Student: A tryptophan on one of the target's strands stands out at this site, with a binder helix lying against it. The target is a GH16 domain-containing protein from Actinomycetes, and the design is a 92-residue minibinder.

Target sequence: MNPAKWATCYPWNDGGCTNRGSGEVEWYLPSQVAVAGGTATLSAVRKDTAGTDGKVYPWLSGMLSTGAPSTNADTRFAFTYGYAEALIKMPAQDLLFPAFWLLPADRPWPPEIDIVEIIGSRTRAWMTLHWKDAAGILQSQHGTYGPVDFSADYHDFAIAWEPSSLTWYVDGVPRFSITDPSVVPSTPMELLFTLAIGIPRPPPTGVDDGTMSIRHVRVWQK

Starting binder sequence: MKLNEKLLKKVEKLIREQNSEELLKLIKSLSKEEIKYIRKHINYNAKRQFEYFIGFVYPDEFSTEVTSSESAKEAAKKFPKKLYDLSFDEED

Predicted starting complex, target first:
């Protein structure tokens, strides 16, 4: 894996990380990211893992980000407007929470563009924009697409991001769009892949592992 | 209180209490008409969690209607000059 392009954690937490305050129950470690034959594989396992924050997390998992190596460093890769895509084979297990998404490089959140999230069922893709309105209130809007067993093969997930619109694509077909220019992000955003756990609820006993496989990550710009 | 209003308040209560097991049982028992009513009237704070559970229980029924007819190939042509290949190989 090329460390000039990809990190295996968010910029915070030395030696591992999680998405605090989200309701997620994983700890991310580099050990859960494998790259071979043009494929990145993120592995989640039900395993009590001590975080560097002094907490024990019931799941160990992997992530990838083009973000900064630390809170005071420059981002590895961010873009403003363009077409971003990846081929992803989703986990075979329901109630894992894989995502391909964009966060602001400048660290005020929101905005957030979720190109795809699997929430609950592996047969339904969620596509979401998060923003803060003029009154400072958090807002979101989502579309969904299915049924498709997204674990049976690789699927192409993409966002076309223009100043006045966002269009989400699954396998080359538009599945959701937002055309209100007042909510479309206009600042640089980083790419993330996360295999998170705990949304909408923790997996039941008997669901103990899963993988997310990622290929052909590309961004085009004008 | 009308039956639909009682169902709405029960859904909102179960979400507020994070009672996932009872929420799943209730959602599985709702008719399409009851789901439509709840979707229309549910408070903002509970709406996201309700939609997540609906999508989990009925993953095959609720795809979004699309307002764009432009294919991904056509959309990508608007961005012809720069390609950033972030793929995972030995040359990355």
């Amino acid at each position: 894996m090329n460390p000039a392009k990809w990190a295996t954690c968010y910029p915070w937490n030395d030696g591992g990380c999680t998405n605090r305050g989200s309701g997620e129950v994983e700890w991310y470690l580099p050990s859960q990211v494998a790259v071979a034959g043009g494929t990145a594989t993120l592995s989640a396992v039900r395993k009590d893992t001590a975080g560097t924050d002094g907490k024990v997390y019931p799941w160990l998992s992997g992530m990838l980000s083009t973000g900064a190596p630390s809170t005071n460093a420059d981002t590895r890769f961010a873009f403003t407007y363009g077409y971003a895509e990846a081929l992803i084979k989703m986990p075979a297990q329901d109630l894992l929470f894989p995502a391909f998404w964009l966060l602001p490089a400048d660290r005020p959140w929101p905005p957030e563009i979720d190109i795809v999230e699997i929430i609950g069922s592996r047969t339904r893709a969620w596509m979401t924009l998060h923003w803060k309105d003029a009154a400072g209130i958090l807002q979101s809007q989502h579309g969904t697409y299915g049924p498709v067993d997204f674990s049976a093969d690789y699927h192409d997930f993409a966002i076309a991001w223009e100043p006045s619109s966002l269009t989400w694509y699954v396998d080359g077909v538009p599945r959701f769009s937002i055309t209100d220019p007042s909510v479309v992000p206009s600042t640089p955003m980083e790419l993330l892949f996360t295999l998170a756990i705990g949304i909408p609820r923790p997996p039941p006993t008997g669901v103990d592992d899963g993988t997310m496989s990622i290929r052909h990550v590309r961004v085009w710009q004008k | 209180m009308k039956l639909n209003e009682k169902l709405l308040k029960k859904v909102e209560k179960l979400i507020r209490e994070q009672n996932s097991e009872e929420l799943l049982k209730l959602i599985k028992s709702l008719s399409k008409e009851e789901i439509k009513y709840i979707r229309k009237h549910i408070n903002y704070n509970a709406k996201r969690q309700f939609e997540y559970f609906i999508g989990f229980v009925y993953p095959d029924e609720f795809s979004t209607e699309v307002t764009s007819s432009e294919s991904a190939k056509e959309a990508a042509k608007k961005f012809p000059k720069k390609l950033y290949d972030l793929s995972f190989d030995e040359e990355d």

How is each swap judged?

Tutor: The structures and the changes in binding are all computed, not measured, and reflect how a prediction rates each mutant's interface.

Student: That tryptophan is the target's Trp126. What happens with E51L, in the binder's fourth helix?

Tutor: The mutant ranks worse than the start. The binder's Glu51 rests against the target's Trp126 and His142, whereas leucine keeps only His142. Some contacts in the following binder loop also go, though others appear. Leucine is more hydrophobic, but its shorter, branched shape may fail to span the two rings. Glu51 stays.

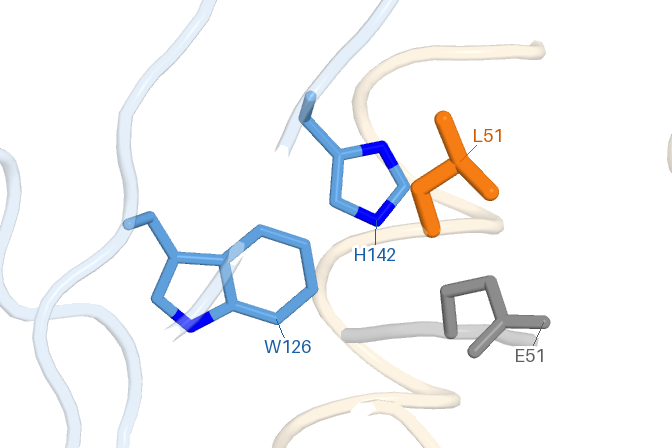
E51L beside the target's Trp126 and His142, with the old side chain gray, the new one orange and target residues blue. Each close-up shows one of several predicted models, with close polar atoms joined by dashes; the discussion ignores those that don't recur across predictions.

Student: What about P59Y, in the loop after that helix?

Tutor: It ranks about the same, so the start remains the best design so far. The binder's Pro59 touches the target's Ser121 and makes a backbone hydrogen bond to Arg124, while tyrosine finds no lasting partner. New hydrogen bonds from the binder's Tyr44 and Lys47 may offset the loss.

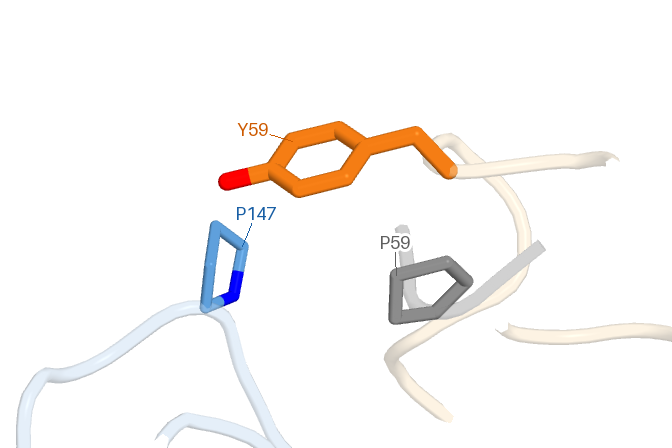
P59Y with the target's Pro147, the old binder laid onto the new pose.

Student: And G55V, back in the fourth helix?

Tutor: This mutant is predicted to bind more tightly and becomes the best design so far. The binder's Gly55 only grazes the target, but valine reaches the target's Trp126, plausibly filling a gap with nonpolar surface. The binder's Tyr52 gives up its own contact with that ring, while its Tyr44 gains the target's Trp109 and a hydrogen bond to His130, so the benefit may extend along the helix.

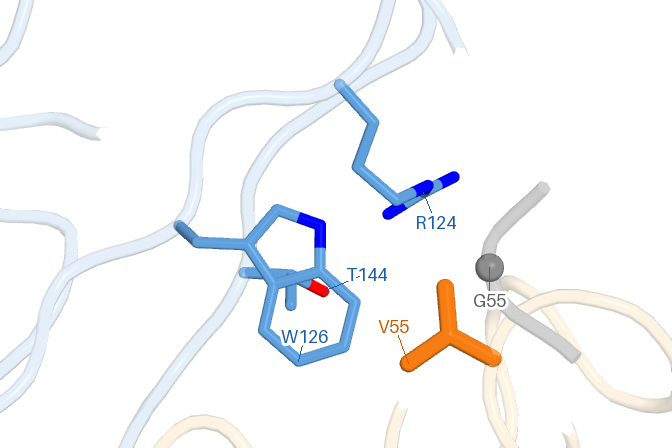
G55V with the target's Arg124, Trp126 and Thr144.

Student: With Val55 in place, how do D85E and L86M fare together in the binder's strand?

Tutor: The pair ranks better, and both swaps are carried forward. The binder's Asp85 makes a backbone hydrogen bond to the target's Lys5; Glu85 instead lies along the target's Arg218 and forms a salt bridge with it. Met86 retains leucine's contacts with the target's Lys5 and Trp6 and its backbone pairing with Val217, but no longer nestles against Leu191 and Val217. This mutant alone cannot tell us which swap helps.

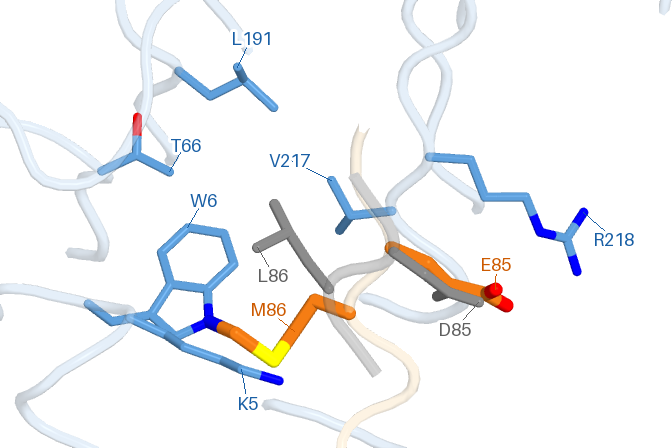
D85E and L86M among the target's Lys5, Trp6, Leu191, Val217 and Arg218.

Student: What does Y44E do in the fourth helix?

Tutor: It ranks far worse than the best design so far. The binder's Tyr44 lies among the target's Trp109, His130 and the stretch from Leu138 to Ser140, and hydrogen-bonds to His130. Glutamate merely brushes Leu138, and the binder's Lys47, Arg48 and Glu51 lose contacts too. The broad ring probably helps seat this whole helix.

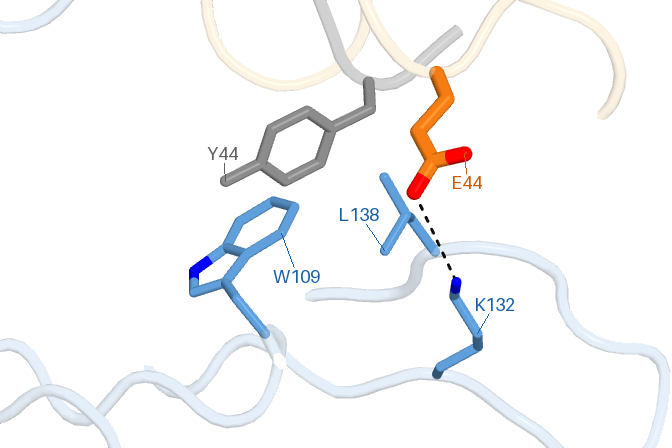
Y44E with the target's Trp109, Lys132 and Leu138, the old binder laid onto the new pose.

Student: How about F79N, in the loop before the strand, together with M86L?

Tutor: Predicted binding is weaker, and neither is kept. Asparagine still meets the target's Gly82, Trp220 and Gln221, but loses Phe79's reach to Tyr83 and Glu162. Leu86 trades the target's Lys5 for Phe77, Leu191 and Val217. Removing a ring from aromatic surroundings is a plausible cost, though the two swaps cannot be separated here.

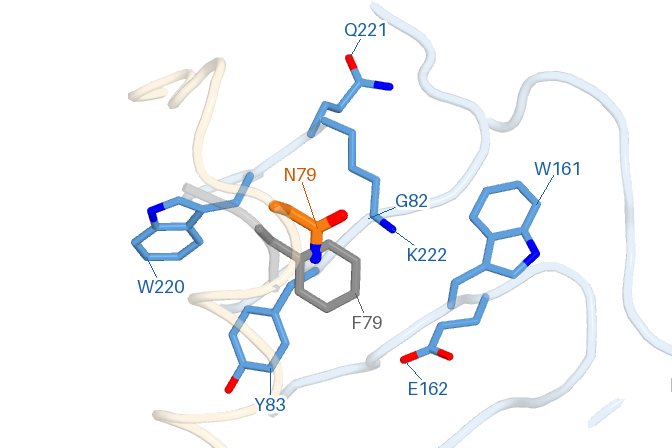
F79N with the target's Gly82, Tyr83, Glu162, Trp220 and Gln221.

Student: And V66T, in the loop between the fourth and fifth helices?

Tutor: That ranks worse. The binder's Val66 touches the target's Pro174 and Arg175, and threonine holds only Arg175. The shapes are similar, but a hydroxyl replaces a methyl group, which probably suits the nonpolar proline ring less well.

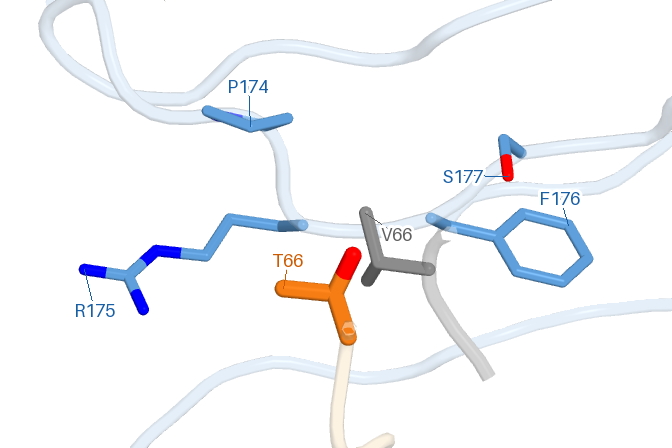
V66T beside the target's Pro174, Arg175, Phe176 and Ser177.

Student: What happens with E85D, which returns that strand position to aspartate?

Tutor: The mutant is predicted to bind far more weakly. Aspartate still touches the target's Arg218 and keeps the salt bridge, and the only loss is distant, between the binder's Arg48 and the target's Ile199. The contacts do not explain so large a drop. Still, this swap isolates position 85: with Met86 present, the longer glutamate is favored, and it stays.

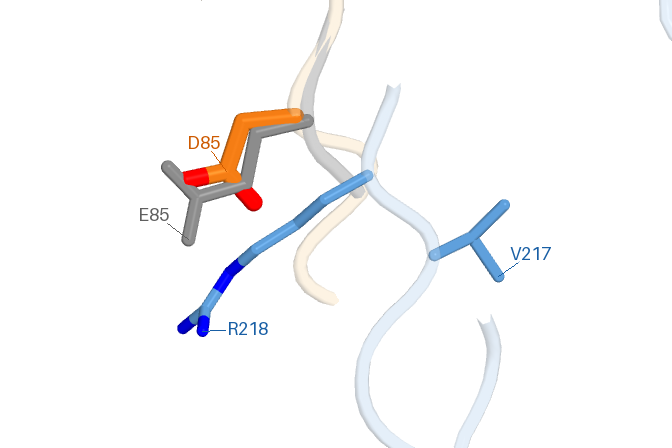
E85D with the target's Val217 and Arg218.

Student: What of K78Q, in the fifth helix?

Tutor: It ranks worse. The binder's Lys78 forms a salt bridge with the target's Glu162, which neutral glutamine scarcely reaches. The binder's Ala75 also parts from the target's Tyr169. The positive charge seems useful here, and lysine is retained.

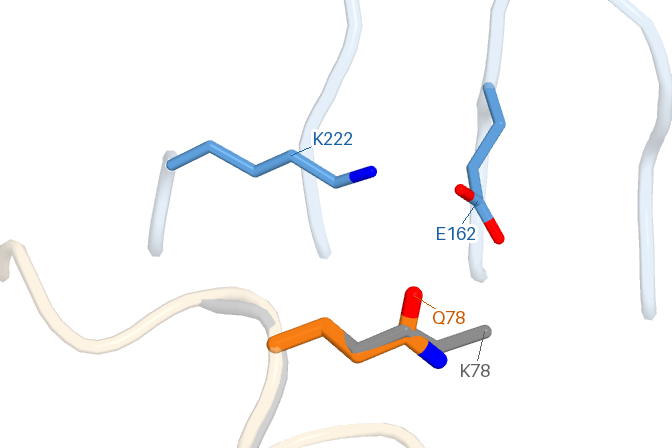
K78Q with the target's Glu162 and Lys222.

Student: And E65K, in the loop leading to that helix?

Tutor: This one ranks better and is now the best design so far. The binder's Glu65 hardly meets the target, whereas Lys65 pairs its backbone with that of the target's Ser177. The binder's Asp60 also gains a salt bridge with the target's Arg124. Since the new bond at position 65 uses the backbone, lysine may act indirectly, by changing how the loop settles.

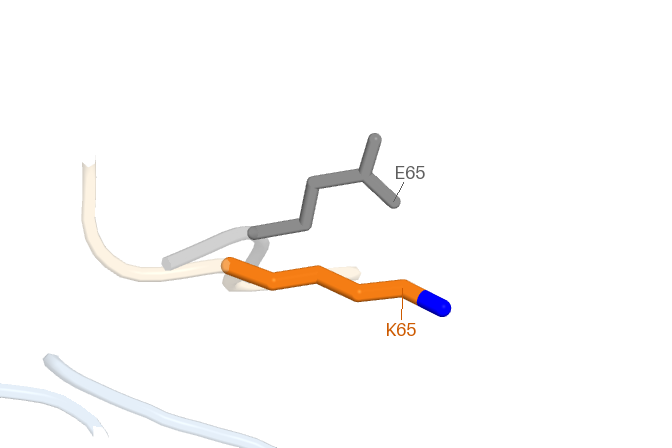
E65K, with no target residue close enough to be drawn.

Student: On that design, what do P80G, just before the strand, and M86L do?

Tutor: Together they rank far worse. The binder's Pro80 leans on the target's Lys222, while glycine only skims Trp220. Leu86 again reaches the target's Phe77 and Leu191, yet the binder's Lys82 leaves the target's Trp220, and its Leu83 loses backbone pairing with the target's Val219. Flexible glycine may loosen the entry to the strand, but neither swap is tested alone. Pro80 and Met86 remain.

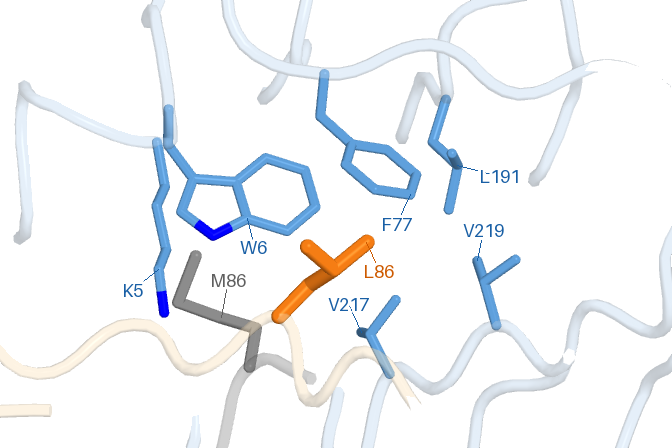
M86L among the target's Lys5, Trp6, Phe77, Leu191, Val217 and Val219.

Student: How about K82R in the strand, with D92E at the binder's C-terminus?

Tutor: Weaker binding is predicted, so both are dropped. Arginine keeps lysine's contact with the target's Trp220 but brings its charge near the target's Arg218. The binder's Asp92 has a backbone hydrogen bond with the target's Asn2 and a salt bridge with Lys5, and glutamate holds neither. Repulsion, a released tail or both could be responsible.

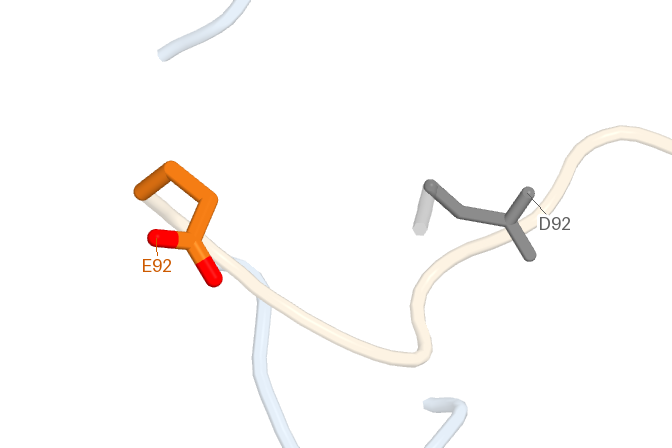
D92E, with the old binder laid onto the new pose and no target residue near enough to be drawn.

Student: What does Y44S give in the fourth helix?

Tutor: It ranks far worse. Of tyrosine's partners on the target, serine keeps only Leu138, and the hydrogen bond to His130 disappears. New contacts elsewhere, including a salt bridge from the binder's Arg48 to the target's Glu112, do not make up for it. Taken with Y44E, this suggests that a polar group cannot stand in for the ring's size and reach.

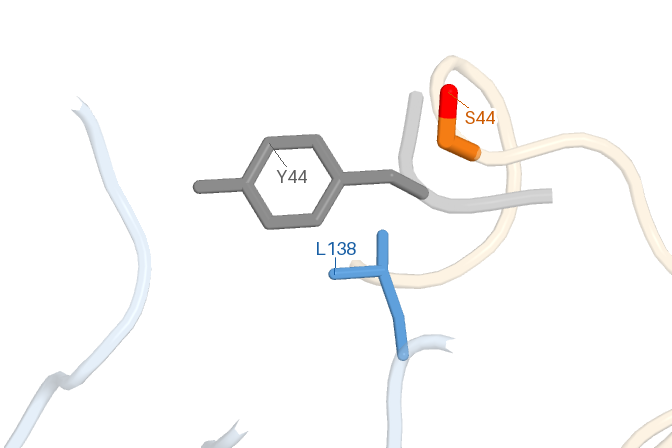
Y44S with the target's Leu138, the old binder laid onto the new pose.

Student: And Q49Y, further along that helix?

Tutor: The mutant is predicted to bind more weakly. The binder's Gln49 both touches the target's Pro200 and hydrogen-bonds to its backbone; tyrosine keeps the touch without the bond. Farther off, the binder's Lys65 loses its backbone pairing and Glu85 its salt bridge. Glutamine's amide appears to suit this target loop better than a bulky ring.

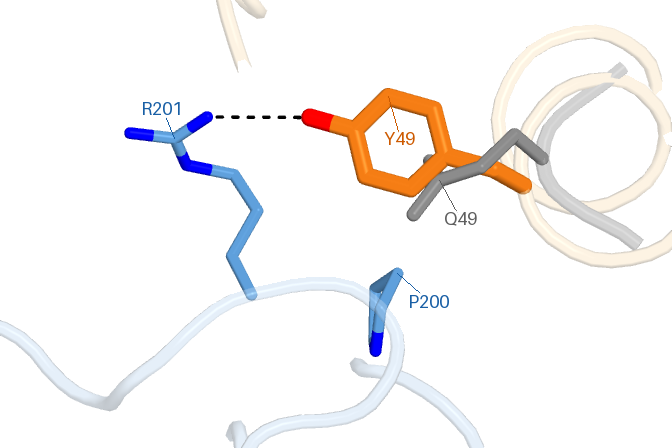
Q49Y beside the target's Pro200 and Arg201.

Student: What about A72G, in the fifth helix?

Tutor: It ranks worse. The binder's Ala72 tucks against the target's Tyr83, Tyr169 and Gly172. Glycine preserves the backbone hydrogen bond to Gly172 but loses that snug fit. The missing methyl group is a likely cause, and glycine also tends to destabilize helices.

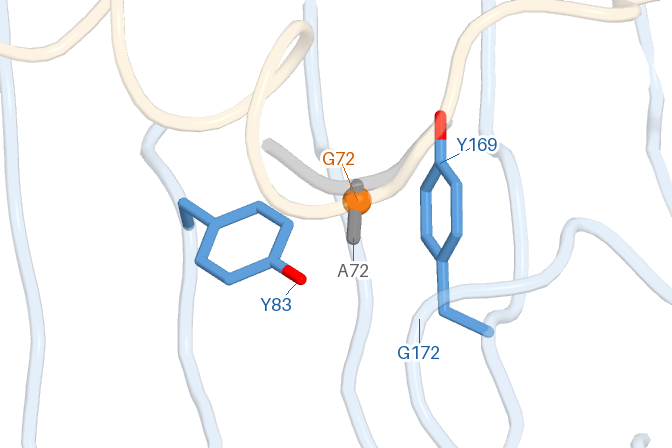
A72G with the target's Tyr83, Tyr169 and Gly172.

Student: Which design comes out best overall?

Tutor: The one carrying G55V, E65K, D85E and L86M. It ranks far better than the start, and its interface is predicted with confidence.

Final binder sequence: MKLNEKLLKKVEKLIREQNSEELLKLIKSLSKEEIKYIRKHINYNAKRQFEYFIVFVYPDEFSTKVTSSESAKEAAKKFPKKLYEMSFDEED

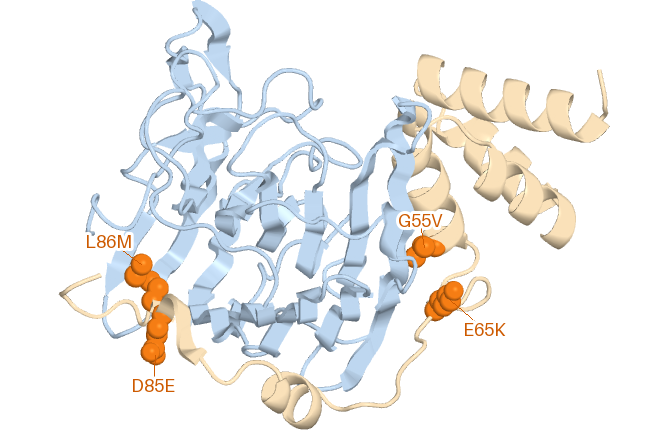
The whole final complex, with the target pale blue, the binder pale orange and the side chains that differ from the start as orange spheres.

Student: So what does this target want from a binder?

Tutor: On the binder's fourth helix, the predictions favor a tyrosine at 44 against the target's Trp109 and His130, a hydrogen-bonding glutamine at 49, and Glu51 with a compact, nonpolar Val55 at the target's Trp126. Through the next loop and helix, they favor lysine over glutamate at 65, nonpolar Val66 and Ala72, and a positive charge at 78 facing the target's Glu162.

They also favor a binder strand paired with the target's backbone from Val217 to Gln221, with glutamate at 85 meeting the target's Arg218. The binder's Phe79, Pro80, Lys82, Met86 and Asp92 are supported only by paired swaps, and its Phe88 fills a largely hydrophobic pocket but is never varied.

The predictions argue most strongly against removing the ring at 44, shortening the acid at 85, or combining glycine at 80 with leucine at 86. They also discourage leucine at 51, tyrosine at 49, a hydroxyl at 66, glycine at 72 and neutral glutamine at 78.